# A minibinder against an HTH arsR-type domain-containing protein

An aspartate sits beside a leucine on one helix of this target, an HTH arsR-type domain-containing protein, placing a negative charge at the edge of a hydrophobic patch. An 84-residue minibinder lies across that surface. All structures and outcomes here are computed, and none comes from an assay.

Target sequence: MINQVDFFKCLSDQTRLNILKLVLNKQNICVCELTEQLELSQPKISRHLALLRTHGVLLDERKGQWVYYSLNPDLPVWALDILKVIENDESETRIKQQDQLFITTTCCD

Starting binder: SVLALIARLAELVRTEGPEAGFERWLERVRPAVLAMSDAELERLNRESREYRRAYVRENPEYWKFFFWANYDFQQLVRAWRAAQ

In silico complex, binder last:
Amino acid sequence: MINQVDFFKCLSDQTRLNILKLVLNKQNICVCELTEQLELSQPKISRHLALLRTHGVLLDERKGQWVYYSLNPDLPVWALDILKVIENDESETRIKQQDQLFITTTCCD
Amino acid sequence: SVLALIARLAELVRTEGPEAGFERWLERVRPAVLAMSDAELERLNRESREYRRAYVRENPEYWKFFFWANYDFQQLVRAWRAAQ
């Protein structure tokens, strides 16, 4: 089970916060979708995903040749409380607009 | 019993759909939950999680509903116990 210090360390990076906001909006998201949405290199995105997975914030699943990430539904209630606040923060509407523009096709088929 | 409550949830979801079925289950589960030991409640949480995970595997469009339904249930249980 993740402790509070480690959970806040996972959240204390803008790239990881942006990843979490995207995962809160879509159940299964792959690395190429994240690189397109965040305009960052795949090695950088993969490093952040590895940290989030190692601490149990994200789960990964292989579907064919691709790995997909989703939010861990077994996170403790206090962690889910924090993620709910982050999801409801209206100050980040530009990221949500970019997600809407990206929804038309998947890049990982 | 824990298994009986999960079976009732599954029946309500099957007959009324996941959103209406879950809401109807919540209306009825409070007395049983308040009678549970901590161990029984932890088992209910595990079994309901397994049910929701299996349902979402077959019905992926409901992943976000069931993800937050688990959160909502936990908050309700906390409120019910605080009112005791």

The binder's helix 4 supplies most of the starting interface. Its W63 rests against the target's L24–Q27 stretch, while F67, W68 and Y71 reach toward the target helix carrying L80, D81 and K84. Binder R49 and K64 form salt bridges with target D74 and E87, respectively.

Every replacement is made in the binder. Each variant is built on and compared with the running best, initially the starting design, and its replacements are dropped unless it takes over that role.

## Helix 4 and the neighboring helix 3

What does W68F + Q75E do? It is predicted to weaken binding. Originally W68 lies against target K84, and Q75 grazes target V77 and D81; the variant cannot be placed reliably. Phenylalanine offers less surface, and glutamate may repel D81, but the two effects cannot be separated.

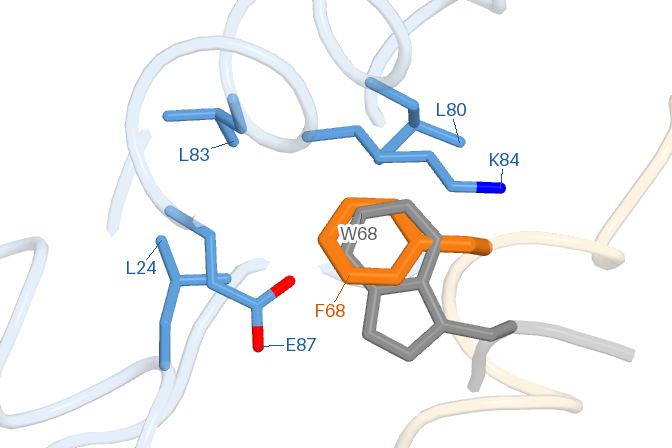
W68F near target L80, K84 and E87, with the old side chain gray, the new one orange and target residues blue. Here and below, any dashes link polar atoms that lie close in one sampled model; some don't hold up in repeat predictions, and the text doesn't count them.

How does W63E fare? Computed binding goes down. The tryptophan covers target L24, N25, K26 and Q27, whereas glutamate leaves the binder's position uncertain. A small charged group is probably a poor substitute for that broad ring, even with a target lysine nearby.

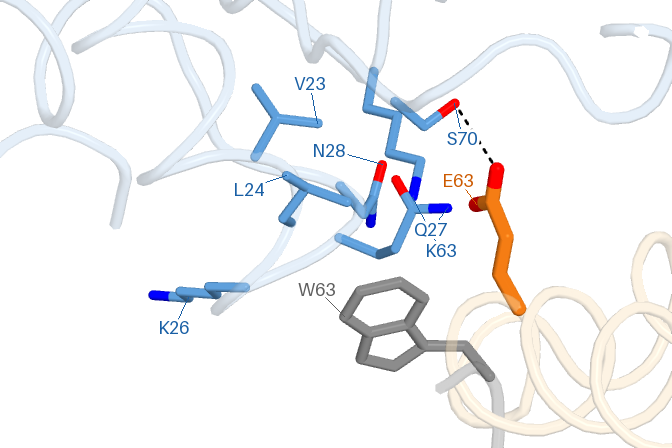
W63E beside target L24, K26 and Q27.

And W63L? This replacement is predicted to weaken binding, and no dependable complex emerges. Leucine preserves hydrophobic character, so the target's L24–Q27 stretch seems to need something more, perhaps a flat aromatic face.

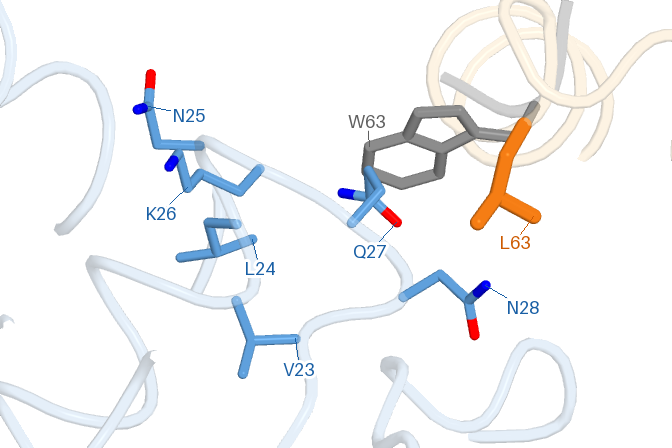
W63L beside target residues V23 to N28.

What follows from V56Y? Computed binding falls. The valine, on helix 3, only brushes target Q27, yet with tyrosine the docking becomes doubtful. The larger side chain may crowd this edge of the interface.

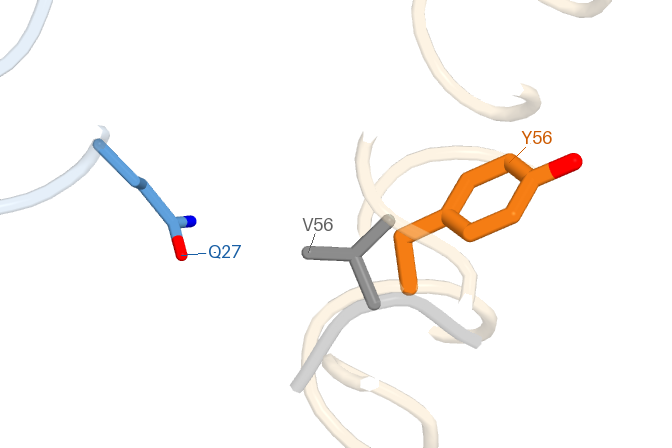
V56Y near target Q27, with the variant laid onto the earlier design's pose.

What about Y71K + Q75R? The pair is predicted to strengthen binding and becomes the running best. K71 keeps the tyrosine's contact with target L80 and D81 but exchanges its hydrogen bond to D81 for a salt bridge. R75 also bridges to D81, which glutamine had scarcely reached. Binder W68 gains contact with target L24 and L83 and a hydrogen bond to E87. Positive charge plausibly suits the aspartate, though neither replacement can claim the gain alone.

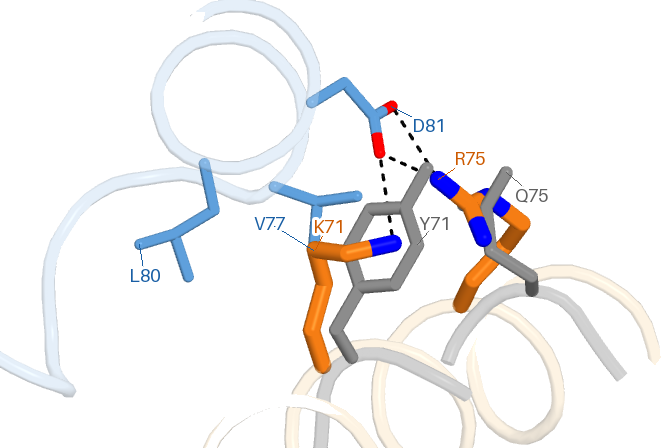
Y71K + Q75R beside target V77, L80 and D81.

## The rim of the interface

How does V56W + Q74K turn out? Computed binding drops sharply, and the model finds no convincing arrangement. Binder V56 and Q74 had only glancing contact with target Q27 and V77, respectively. Crowding at 56 would fit the tyrosine result, but the lysine may contribute.

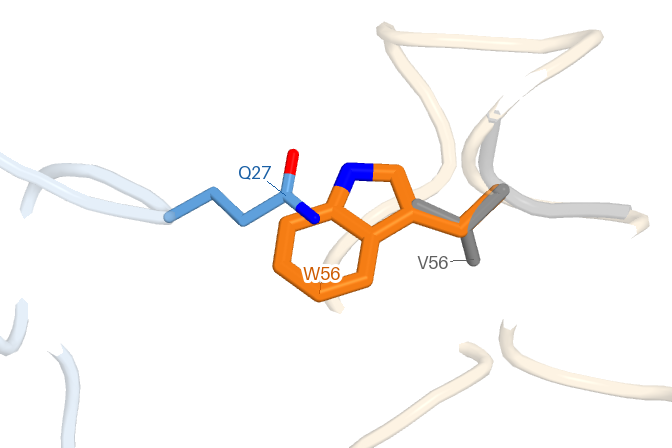
V56W near target Q27, with the variant laid onto the earlier design's pose.

What does W63L do now that K71 and R75 are present? It is predicted to weaken binding greatly. With the ring removed from the target's L24–Q27 stretch, the placement is again unreliable. The salt bridges to target D81 apparently cannot compensate.

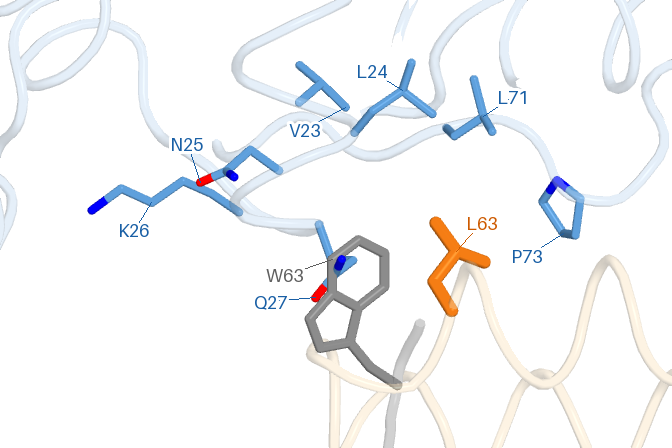
W63L among target V23 to Q27, L71 and P73.

What comes of R49Q + R78E? Computed binding goes far down, with no trustworthy pose. Neutral glutamine cannot keep R49's salt bridge to target D74. R78 only skims target V77, but reversing its charge adds an acid near an already acidic surface. Either change could be responsible.

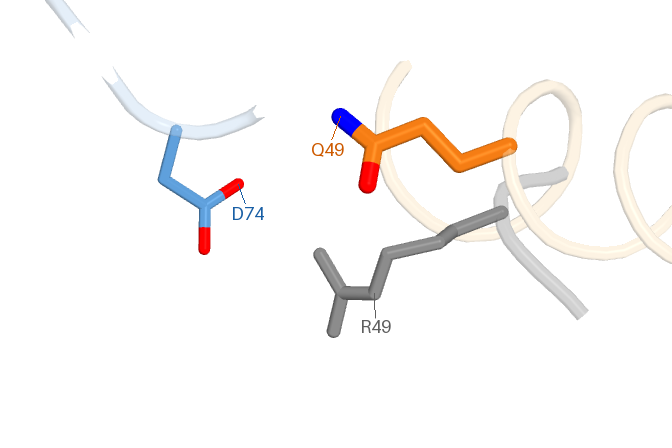
R49Q beside target D74.

And R49Q + K64I? A large loss of binding is predicted, and the docking is unresolved. These replacements remove the charges that pair with target D74 and E87. The salt bridges may help orient the binder, although their separate contributions remain unknown.

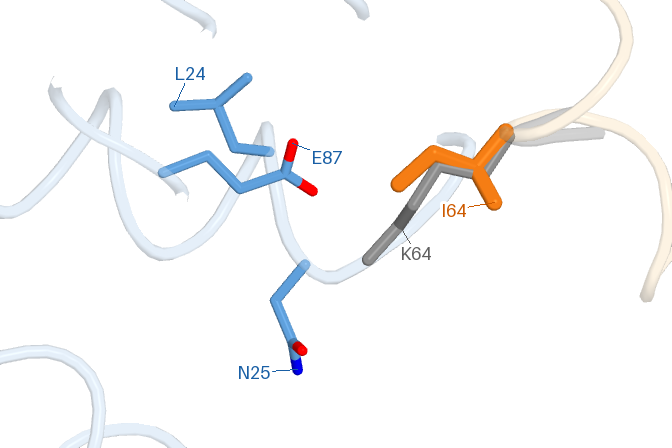
K64I near target L24, N25 and E87, with the variant laid onto the earlier design's pose.

## The middle of helix 4

What happens with W68N + K71F? Computed binding falls steeply, and no credible complex forms. W68 spans target L24, L80, L83 and K84 and hydrogen-bonds to E87, a reach that asparagine lacks. Phenylalanine at 71, meanwhile, can offer target D81 neither a charge nor a hydrogen bond. Both losses may matter.

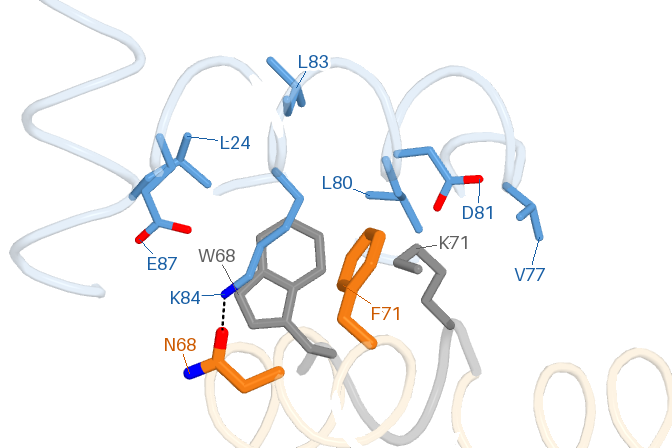
W68N + K71F facing target L24, L80, D81, K84 and E87.

How does F67Y + W68M compare? It is predicted to weaken binding substantially, leaving the pose in doubt. F67 sits against target L71, P73 and L80, a nonpolar setting that may not accommodate a hydroxyl. Methionine lacks both the ring of W68 and its hydrogen-bond donor for target E87. The pairing hides which cost is greater.

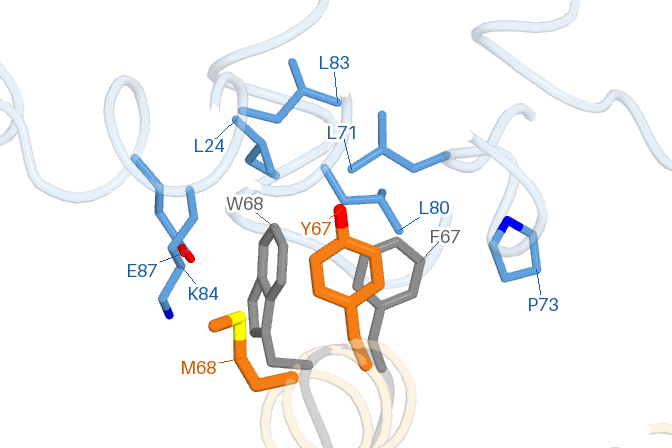
F67Y + W68M near target L24, L71, P73, L80 and E87, with the variant laid onto the earlier design's pose.

What does V56Q + K64A bring? Computed binding goes down markedly, and the binder has no well-defined position. Alanine gives up the lysine's contact and salt bridge with target E87. That is a plausible cause, but glutamine at 56, near target Q27, could share the blame.

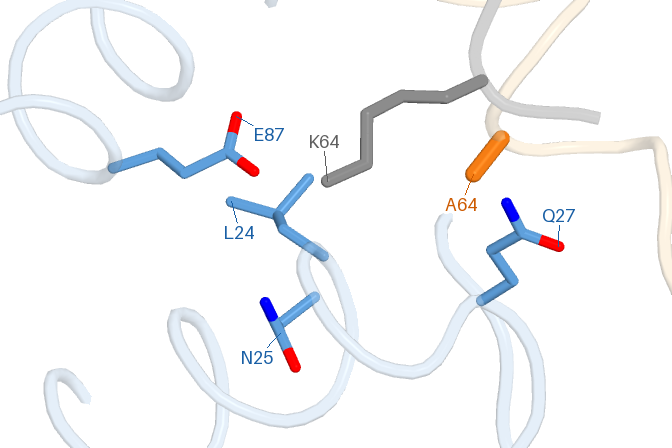
K64A near target L24, N25, Q27 and E87.

What is the effect of W68P? It is predicted to weaken binding severely, with no reliable placement. Proline removes the ring that meets the target's leucines and E87. It also lacks a backbone NH and may distort helix 4, so lost contact need not be the whole explanation.

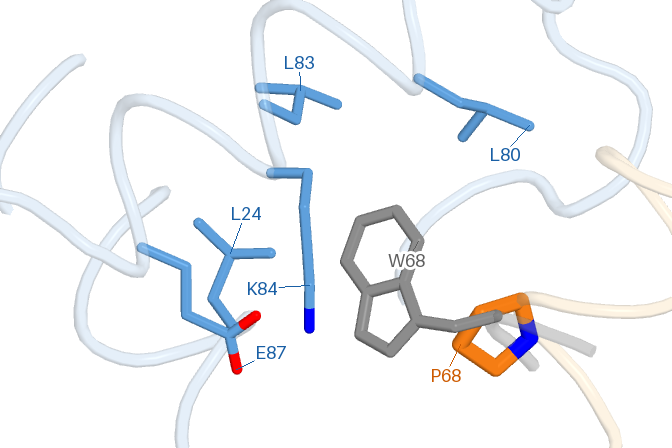
W68P near target L24, L80, L83, K84 and E87, with the variant laid onto the earlier design's pose.

What about K71H? Computed binding stays about level, and the running best keeps K71. Histidine still touches target L80 and D81, adds V77, and replaces the salt bridge with a hydrogen bond to D81. Binder K64 gains a hydrogen bond to target N25, while W68 loses its contact with target L83 and its hydrogen bond to E87. These shifts seem to balance, suggesting that a salt bridge is optional here.

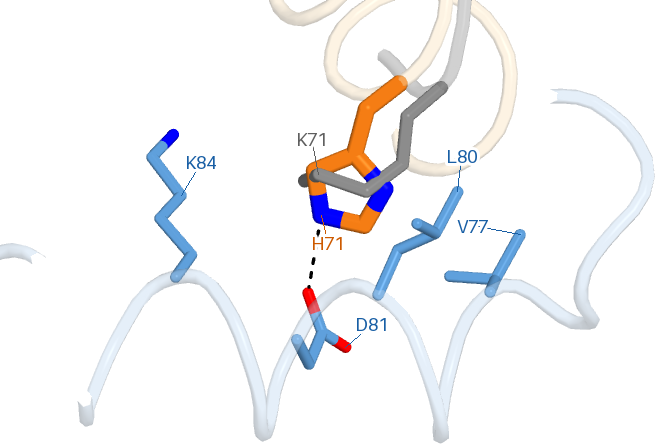
K71H beside target V77, L80, D81 and K84.

## Around the target's Q27 and V77

How does W63F fare? Computed binding goes up, and this variant becomes the running best. Phenylalanine covers the same target residues as tryptophan, L24 through Q27. Binder R49 now touches target P73, V56 settles against Q27, and R53 gains a hydrogen bond involving the backbone with Q27, although binder F67 loses P73. The smaller ring may let helix 3 approach while preserving the aromatic face that leucine and glutamate lack.

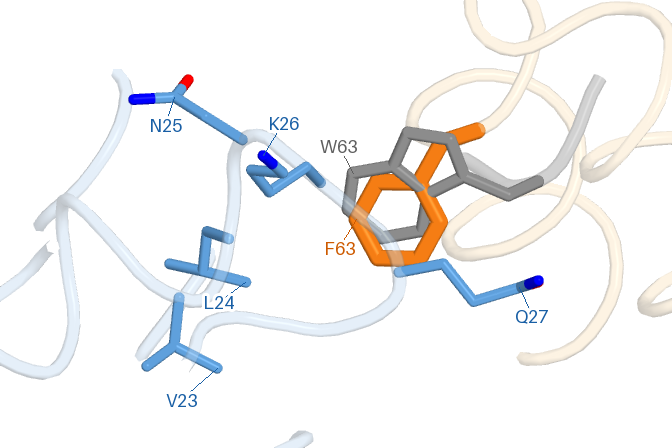
W63F beside target residues V23 to Q27.

What follows from R53W + F67W? The pair is predicted to weaken binding heavily, and the complex becomes uncertain. Beforehand, R53 touches and hydrogen-bonds to target Q27, while F67 nestles among target L24, L71 and L80. Either bulky tryptophan could disturb that fit.

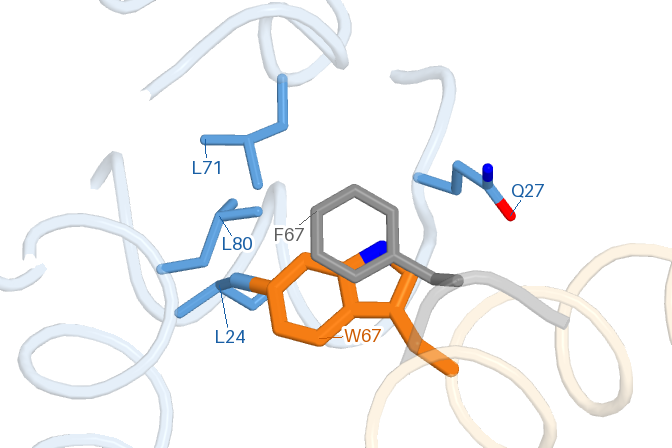
F67W among target L24, Q27, L71 and L80.

What does R57E + R75H do? It is predicted to strengthen binding greatly and becomes the running best. E57 hydrogen-bonds to target Q27, which arginine hardly reached. H75 stays against target V77 and trades the salt bridge to D81 for close contact and a hydrogen bond. Binder K71 gains contact with target K84, and binder Q74 and R78 close onto V77. A snugger fit at both edges may explain the gain, which belongs to the pair.

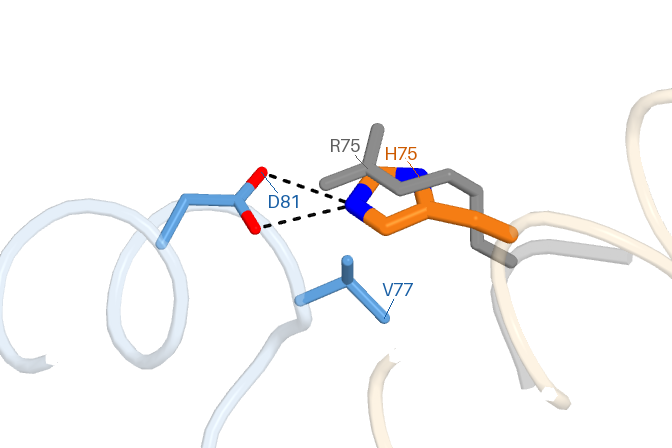
R75H beside target V77 and D81.

## What this target wants

That variant is the overall best, carrying R57E + W63F + Y71K + Q75H relative to the start. Its predicted binding is far stronger, and its interface is modelled with confidence.

Final binder: SVLALIARLAELVRTEGPEAGFERWLERVRPAVLAMSDAELERLNRESREYRRAYVEENPEYFKFFFWANKDFQHLVRAWRAAQ

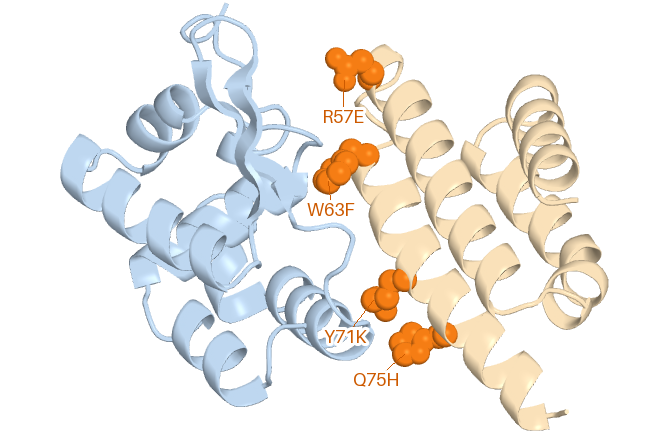
The final complex, with the target pale blue, the binder pale orange and side chains that differ from the start as orange spheres.

The predictions favor an aromatic core on helix 4. Binder position 63 suits a ring against the target's L24–Q27 stretch, preferably phenylalanine. The best design keeps F67 among target L24, L71 and L80, and W68 across the leucine patch with a hydrogen bond to E87. Evidence for keeping those two comes mostly from paired replacements.

Around that core, the predictions favor polar partners. Target D81 is well served by lysine or histidine at binder position 71 and by histidine at 75, the latter tested alongside E57, which bonds to target Q27. Binder R49 and K64 retain their salt bridges to target D74 and E87, while binder R53 and a compact V56 meet Q27, and Q74 and R78 meet V77.

The clearest replacements to avoid are leucine or glutamate at 63, tyrosine at 56 and proline at 68. With less certainty, the predictions also discourage enlarging 53 or 67, placing acids at 75 or 78, and removing the positive charges at 49 and 64.